# Fitting a nanobody to a mixed surface on the head-to-tail stopper

The site on the head-to-tail stopper posed a problem of mixed chemistry. Valines and prolines offered nonpolar surface, but they lay among charged side chains and exposed backbone groups that are costly to strip of water. A binder had to cover the former while leaving the latter with suitable partners.

Target sequence: MALNWAGQQIEPGAVVWRGARDGNTSSFKVGRVVSVDDDKETARVQWVAEQGYRHERDDDGRFVRTVMTARLLEVSPSGSRGGTIHALTVISPWTLSAEIRKVLEL

Starting nanobody (VHH) sequence: QVQLVETGGGLVQAGGSLRLSCATSGFTIKDSIAGWYRQAPGKERELVASIFSAVLKKYADSVKGRFTISRDNAKNTISLEMNSLKPDDTAVYYCNIVRLSRSGKDNWGQGTQVTVSS

Modelled complex:
């Protein structure tokens, strides 16, 4: 069985997150593992939410504040990809908001 | 053996309704990603609707408001209710499931014909 970066086994049905960067913006996605390909060390994941941050700036470009952002994602049909198992982190569902738990039917 | 069987297709007049059903066996469909696709002659297969949960569904723009996808985990079925049918909805409709598995393979039905006459 393939393990992630933290030595966790990734099973179908697991709730996972993955970090991402977009320039200077950090975000992460939360989703459920649908399938695992041990030979390729990849998984298909239905991502349900993305949380990120943006920096608000004034008219002069000076930093004002960091604002947390969150959005629900659309269903990714059969073409959905979670990337390499190494990049996934298994999380406890209880750390998720009630809204996200409802979408995951937890 | 994993099996997907579509039923409910047929010939219907424009403005009519049909309900497609995809019966699954050999696995549990809870938490899967399921969908209906269609292919008309000379066209590529296209997504019609997809479902992950009761609150997380996706529809093609051309069917929004007319079609409803649903999943019954206890009966292992995926359904597509099609209302206000148009001749442009004429196609073979396929059920697809990305099941919870370590094999990583999609599962497809054999398809059911829907023909909408003017």
């Amino acid at each position: 069985m393939a393990l992630n970066w933290a030595g966790q086994q990734i099973e179908p049905g697991a709730v996972v997150w993955r970090g991402a960067r977009d320039g200077n913006t950090s975000s992460f996605k939360v989703g459920r593992v649908v399938s695992v390909d041990d030979d390729k060390e990849t998984a298909r994941v239905q991502w349900v939410a993305e949380q990120g941050y943006r920096h608000e700036r004034d008219d002069d470009g000076r930093f004002v504040r960091t604002v947390m952002t969150a959005r629900l994602l659309e269903v990714s049909p059969s073409g959905s990809r979670g990337g390499t198992i190494h990049a996934l982190t298994v999380i406890s569902p209880w750390t998720l908001s009630a809204e996200i738990r409802k979408v995951l039917e937890l | 053996q994993v099996q997907l069987v579509e039923t409910g297709g047929g010939l219907v007049q424009a403005g009519g309704s049909l309900r497609l059903s995809c019966a699954t066996s050999g696995f549990t469909i809870k938490d899967s990603i399921a969908g209906w696709y269609r292919q008309a002659p000379g066209k590529e297969r296209e997504l019609v609707a997809s479902i992950f949960s009761a609150v997380l569904k996706k529809y093609a723009d051309s069917v929004k408001g007319r079609f409803t996808i649903s999943r019954d985990n206890a009966k292992n079925t995926i359904s597509l209710e099609m209302n206000s049918l148009k001749p442009d909805d004429t196609a073979v409709y396929y059920c697809n499931i990305v099941r919870l598995s370590r094999s990583g393979k999609d599962n497809w039905g054999q398809g059911t014909q829907v023909t909408v006459s003017s």

Residues are numbered sequentially along each chain, without an antibody numbering scheme. Every structure and every effect on binding described here came from a computational prediction, and none was measured.

In the starting model, the binder's CDR2 loop laid Phe52 and Leu56 on a patch around the target's Val48 and Val75. CDR3 ran along the target strand carrying Val34 and Val36, while Asp31 of CDR1 sat near the target's Arg32 and Glu105. Each trial modified the running best, and its edits were carried forward only if they improved on it.

## Trial 1: F52A and L56S

With F52A and L56S, the binder was expected to bind far less tightly, and the starting design remained the running best. In CDR2, Phe52 had packed against the target's Arg32, Gln46, Val48, Val75 and Leu104, and Leu56 against Val48, Val75 and Val103. The variant could not be placed reliably. Shrinking both side chains probably left the nonpolar patch uncovered, although their separate contributions were unresolved.

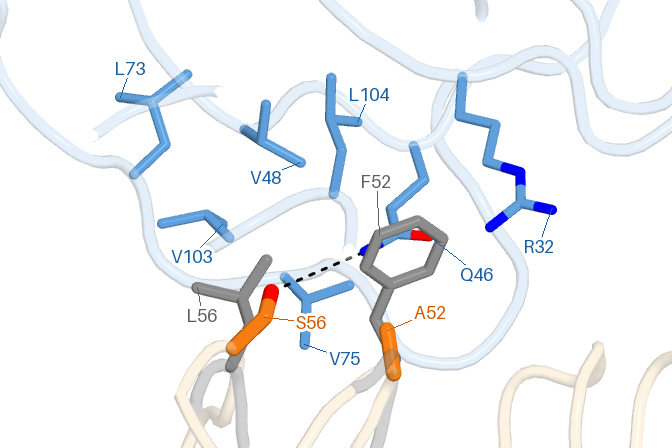
F52A and L56S beside the target's Val48, Val75 and Leu104, with old side chains in gray, new ones in orange and target residues in blue. Each close-up shows one of several predicted models, with close polar atoms joined by dashes; the text follows the consensus of the predictions, so the two can differ.

## Trial 2: S50G and S53E

The S50G/S53E variant was predicted to associate much less readily than the running best. In CDR2, Ser50 had rested on the target's Pro77, while Ser53 had hydrogen-bonded to the backbone of Val103 and touched Glu105. No dependable pose emerged. A glutamate beside the target's Glu105 could have been repelled, but glycine might also have loosened the loop.

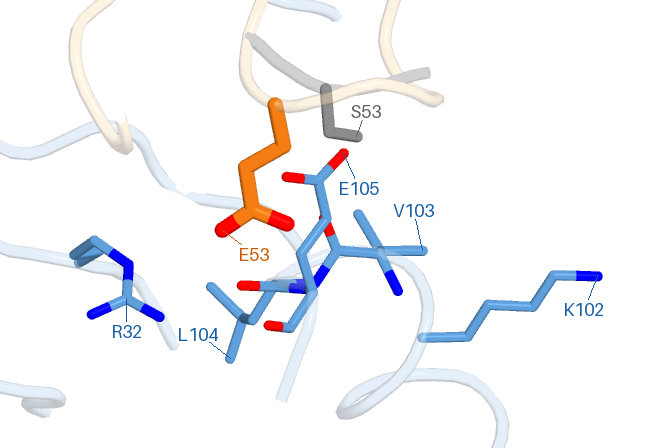
S53E near the target's Val103 and Glu105, with the variant laid onto the earlier design's pose.

## Trial 3: D31R

D31R was classed as affinity-enhancing in the prediction and became the running best. Asp31 in CDR1 had formed a salt bridge with the target's Arg32 but lay near the like-charged Glu105. Arginine reversed the situation: it packed against both, tolerating the positive charge of Arg32, and hydrogen-bonded to Glu105 through its own backbone and to that residue's backbone.

The binder's Asn73 also gained a hydrogen bond to the target's Glu105, while its Ala54 lost one. Better complementarity around this glutamate apparently outweighed the lost salt bridge.

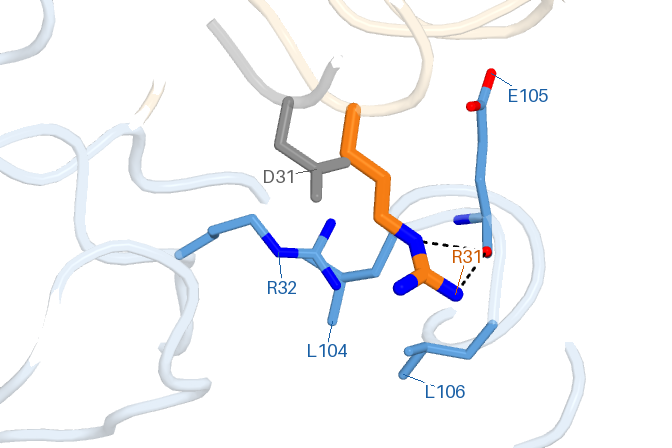
D31R beside the target's Arg32 and Glu105.

## Trial 4: R31W and S53K

With R31W and S53K, much weaker binding was expected, so the D31R design stood. The edits replaced CDR1's Arg31, which engaged the target's Glu105, and CDR2's Ser53, which bonded to the backbone of Val103. The model found no convincing arrangement. Either a bulky indole or a long lysine might have disrupted this hydrogen-bonded region.

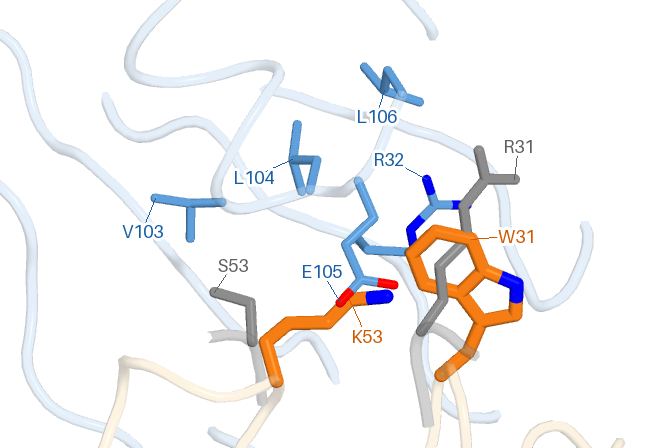
R31W and S53K near the target's Arg32, Val103 and Glu105.

## Trial 5: L100F and R102Y

The L100F/R102Y variant was predicted to associate more readily and became the running best, retaining D31R. In CDR3, Leu100 had packed on the target's Arg32 and Val34, and phenylalanine extended that coverage to Pro12 and Gly13. Tyr102 kept the old arginine's packing on the target's Pro12 and Val36 but gave up its salt bridges to Glu11 and Asp38.

The binder's Arg31 meanwhile traded packing on the target's Arg32 and Glu105 for a hydrogen bond to the backbone of Pro12. The binder's Lys30 and Ala54 gained hydrogen bonds to the target's Glu105. Flat rings plausibly suited the proline and glycine surface, but neither edit could be credited alone.

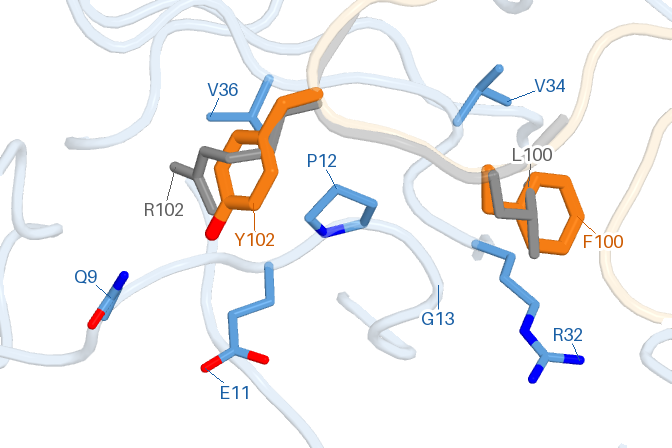
L100F and R102Y around the target's Pro12, Gly13, Val34 and Val36.

## Trial 6: S101G

S101G was computed to be strongly affinity-reducing and was dropped. Glycine preserved the backbone hydrogen bond from this CDR3 position to the target's Val34, so the local contacts did not explain the loss. Added flexibility may have made the bound loop costlier to hold. Elsewhere, the binder's Lys30 lost the target's Glu105, and its Arg31 lost Pro12.

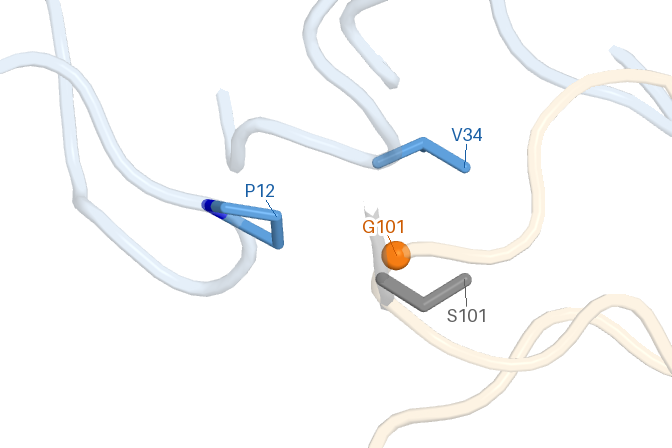
S101G near the target's Pro12 and Val34.

## Trial 7: I33V

With I33V, the binder was expected to bind far less tightly, and isoleucine stayed. Both residues at this CDR1 position packed on the target's Gln46 and Pro77. Removing a methylene group may have loosened the fit, and the binder's Lys30 and Arg31 again lost their bonds to the target's Glu105 and Pro12, respectively. The size of the effect was not evident from the local contacts.

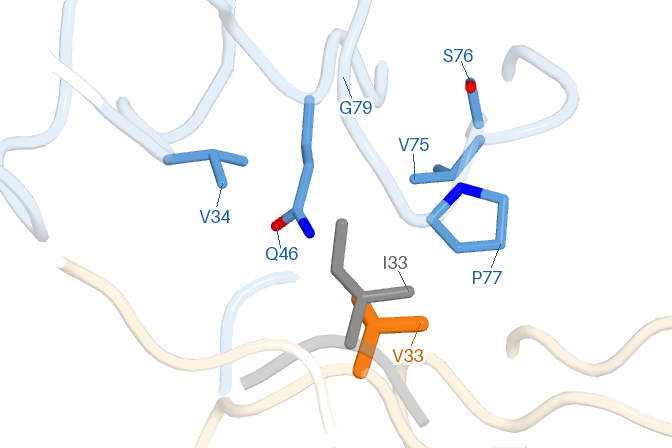
I33V beside the target's Gln46 and Pro77.

## Trial 8: K58R

The K58R variant was predicted to associate about as readily as the running best and was not adopted. Like lysine, arginine at this CDR2 position packed on the target's Glu74 and Val75 and formed a salt bridge with Glu74. An added hydrogen bond to the backbone of Val75 brought no clear benefit, suggesting that either long cation sufficed.

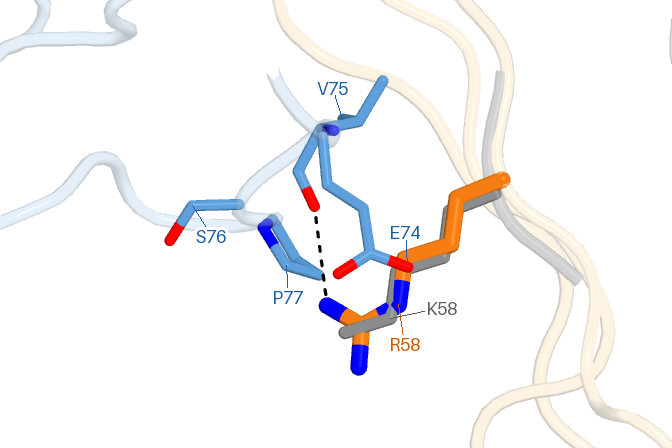
K58R beside the target's Glu74 and Val75.

## Trial 9: R99N

R99N ranked as strongly affinity-reducing in the model, so arginine was retained. This CDR3 position only grazed the target's Val34 before and after, leaving no direct explanation. The binder's Lys30 lost contact with the target's Glu105, and an indirect role for Arg99 in loop shape or overall charge remained possible.

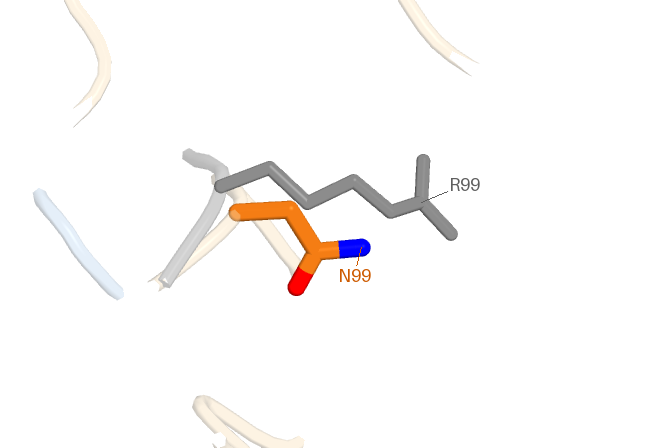
R99N, with no target residue close enough to be drawn.

## Trial 10: R31T and S50I

With R31T and S50I, weaker binding was expected, and both edits were set aside. In CDR1, Thr31 replaced arginine's bond to the target's Pro12 backbone with a hydrogen bond to Arg32 and packing on Glu105. In CDR2, Ile50 packed on the target's Val75, Ser76 and Pro77, an area that serine had hardly reached.

However, the framework's Leu47 lost the target's Pro77, and its Arg71 lost a salt bridge to Glu105. The new contacts seemingly came at the expense of established ones.

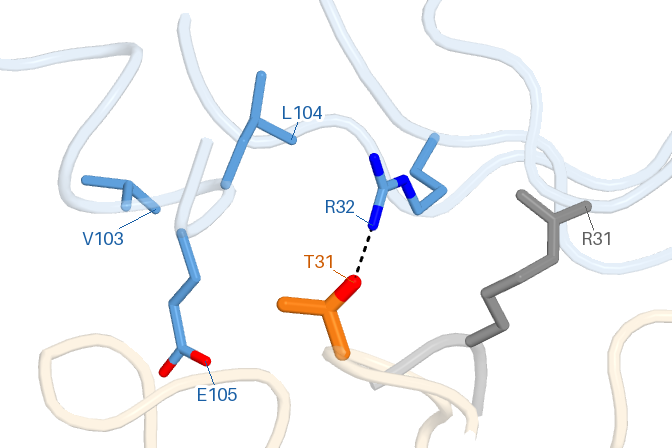
R31T near the target's Arg32 and Glu105, with the old binder laid onto the new pose.

## Trial 11: S53G and Y102W

The S53G/Y102W variant was predicted to associate less readily, leaving the running best unchanged. Gly53 in CDR2 lacked serine's hydrogen bond to the target's Val103 backbone, and the binder's Lys30 and Ala54 lost their bonds to the target's Glu105. Trp102 in CDR3 added the target's Glu11 to tyrosine's packing on Pro12 and Val36. The thinner polar network was a plausible cause, though tryptophan's effect was not isolated.

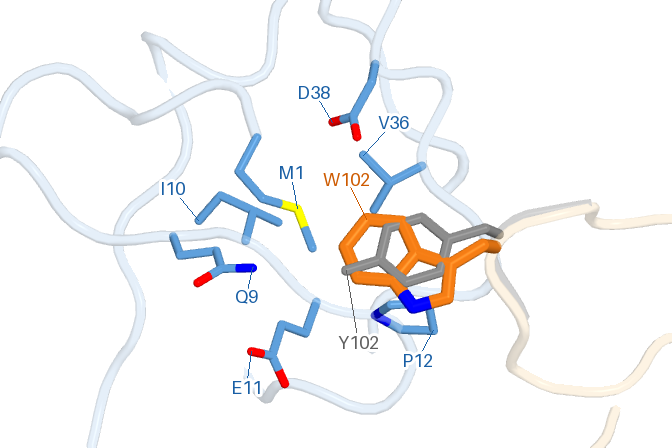
Y102W beside the target's Glu11, Pro12 and Val36.

## Trial 12: F100W

F100W was predicted to be strongly affinity-reducing and was discarded. Phe100 in CDR3 had fitted against the target's Pro12, Gly13, Arg32 and Val34, whereas tryptophan yielded no trustworthy pose. Aromatic character alone was apparently insufficient, and the larger ring may have exceeded the available space.

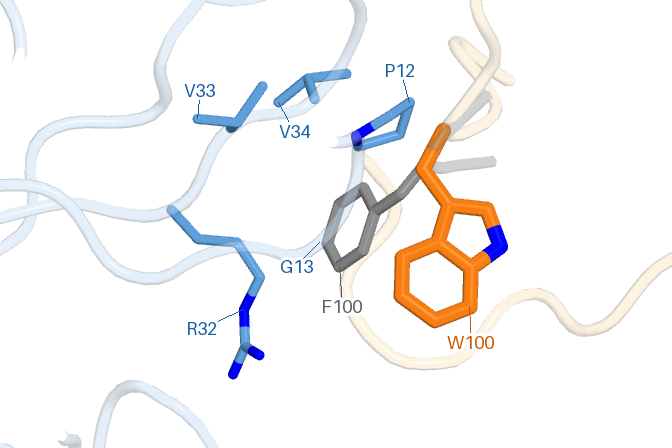
F100W among the target's Pro12, Gly13, Arg32 and Val34.

## Trial 13: F100I and S101V

With F100I and S101V, the binder was expected to bind much less tightly, and neither CDR3 edit was kept. Ile100 still touched the target's Pro12, Arg32 and Val34 but no longer Gly13, while Val101 preserved the backbone bond to Val34. Losing the flat ring, or placing two β-branched residues side by side, could have spoiled the loop's fit.

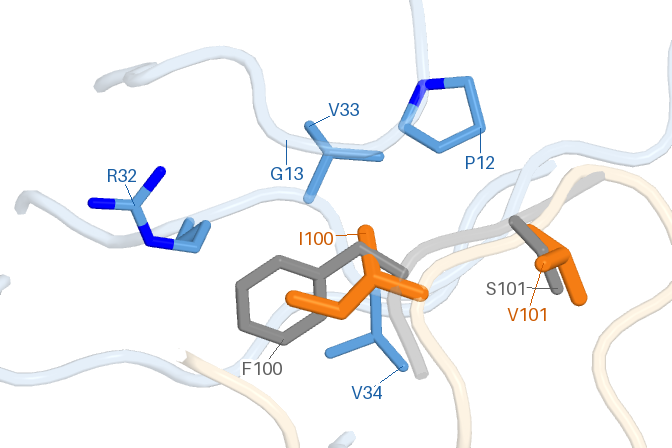
F100I and S101V near the target's Pro12, Gly13 and Val34.

## Trial 14: F52Q and A54R

The F52Q/A54R variant was predicted to associate far less readily and was not retained. In CDR2, Phe52 had covered the patch around the target's Val48 and Val75, and Ala54 had bonded through its backbone to Glu105. The variant's placement was too uncertain to interpret. Polar glutamine was probably a poor substitute on that patch, although arginine might also have crowded the loop.

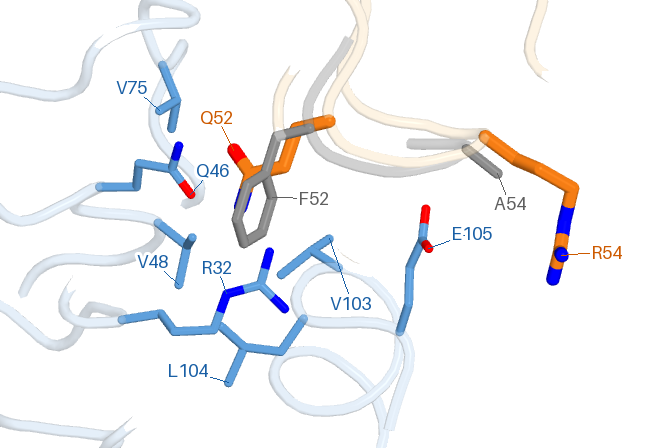
F52Q and A54R near the target's Val48, Val75 and Glu105.

## Trial 15: K30R

K30R was computed to be roughly affinity-neutral, so lysine stayed. Lys30 in CDR1 had packed on the target's Glu105 and bonded to its backbone, whereas arginine merely brushed Arg32, Glu105 and Leu106. Those lysine contacts thus seemed dispensable, which cautioned against blaming earlier setbacks on their loss alone.

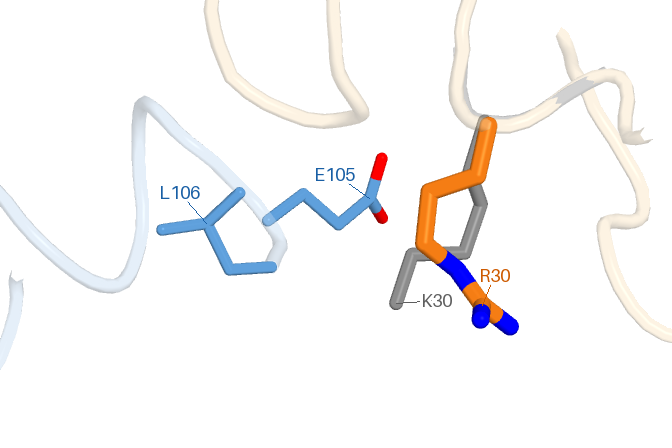
K30R near the target's Glu105 and Leu106.

## Trial 16: R31S and I33L

With R31S and I33L, far weaker binding was expected, and both CDR1 edits were dropped. Ser31 lost arginine's bond to the target's Pro12 backbone and found no lasting partner. Leu33 packed on the target's Gln46 and Pro77, as isoleucine had. Either serine's short reach or leucine's different branching could have been responsible.

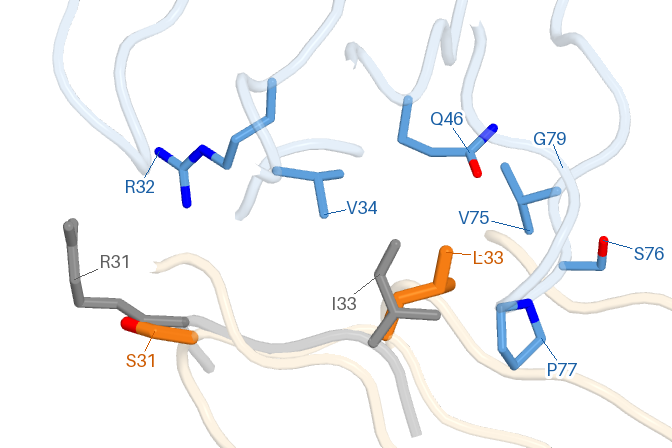
R31S and I33L near the target's Arg32, Gln46 and Pro77.

## Trial 17: F100E

The F100E variant was predicted to associate much less readily, so phenylalanine remained. Glutamate in CDR3 formed a salt bridge with the target's Arg32 and still touched Pro12 and Gly13, but lost the packing on Val34. The ion pair probably could not repay the lost nonpolar contact and the cost of desolvating a carboxylate.

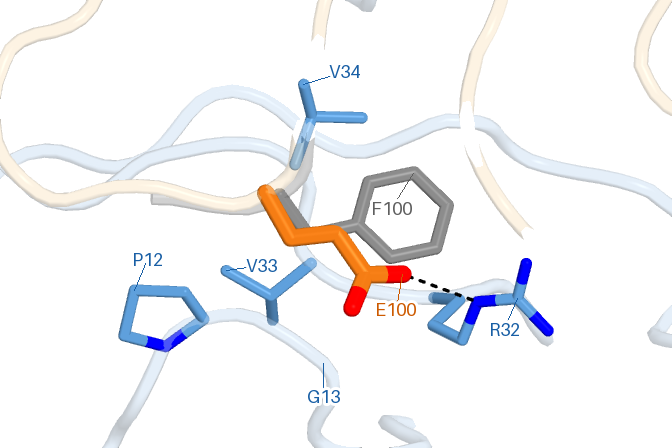
F100E beside the target's Pro12, Gly13 and Arg32.

## Trial 18: R31Y and Y102P

Together, R31Y and Y102P were predicted to be strongly affinity-reducing and were not carried forward. Tyr31 in CDR1 packed on the target's Gly13 and Arg32 in place of arginine's bond to the Pro12 backbone. Pro102 in CDR3 lost tyrosine's hold on the target's Pro12 and Val36. Both edits withdrew contacts from Pro12, and proline may also have distorted the loop.

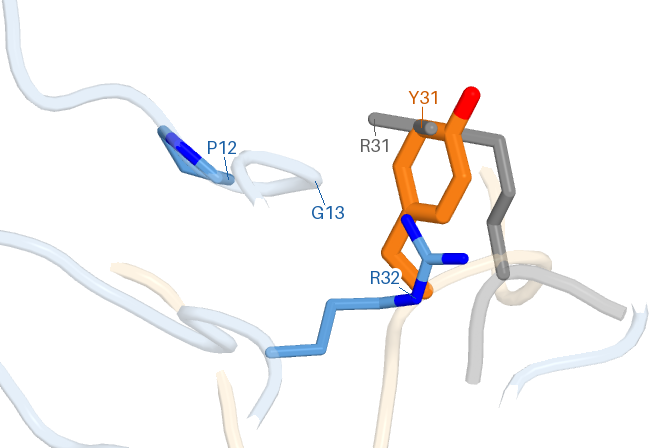
R31Y near the target's Pro12, Gly13 and Arg32.

## The resulting design

The best design was that of trial 5, carrying D31R, L100F and R102Y. It was predicted to bind far better than the starting nanobody, with moderate confidence in the modelled interface.

Final sequence: QVQLVETGGGLVQAGGSLRLSCATSGFTIKRSIAGWYRQAPGKERELVASIFSAVLKKYADSVKGRFTISRDNAKNTISLEMNSLKPDDTAVYYCNIVRFSYSGKDNWGQGTQVTVSS

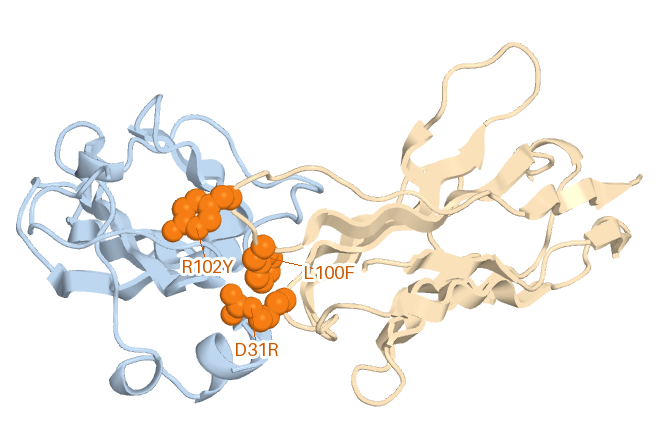
The whole final complex, with the target in pale blue, the binder in pale orange and the side chains that differ from the start as orange spheres.

## What the predictions favored

The predictions favored nonpolar coverage of two target regions. The binder's Phe52 and Leu56 covered the target's Val48 and Val75, with the binder's Ile33 nearby on Gln46 and Pro77. The binder's Phe100 and Tyr102 covered the target surface formed by Pro12, Gly13, Val34 and Val36. Polar residues completed the interface: arginine was preferred to aspartate at binder position 31, Ser53 bonded to the target's Val103 backbone, and the framework's Arg71 and Asn73 engaged the target's Glu105. Either lysine or arginine served at binder positions 30 and 58.

The edits to avoid on single-edit evidence were tryptophan or glutamate at binder position 100, valine at 33, glycine at 101 and asparagine at 99. Small or polar replacements at 52 and 56, and any replacement of Ser53, were disfavored only in paired edits. Overall, the predictions favored closely fitted nonpolar side chains and hydrogen bonds to the target's backbone over simply adding bulk or salt bridges.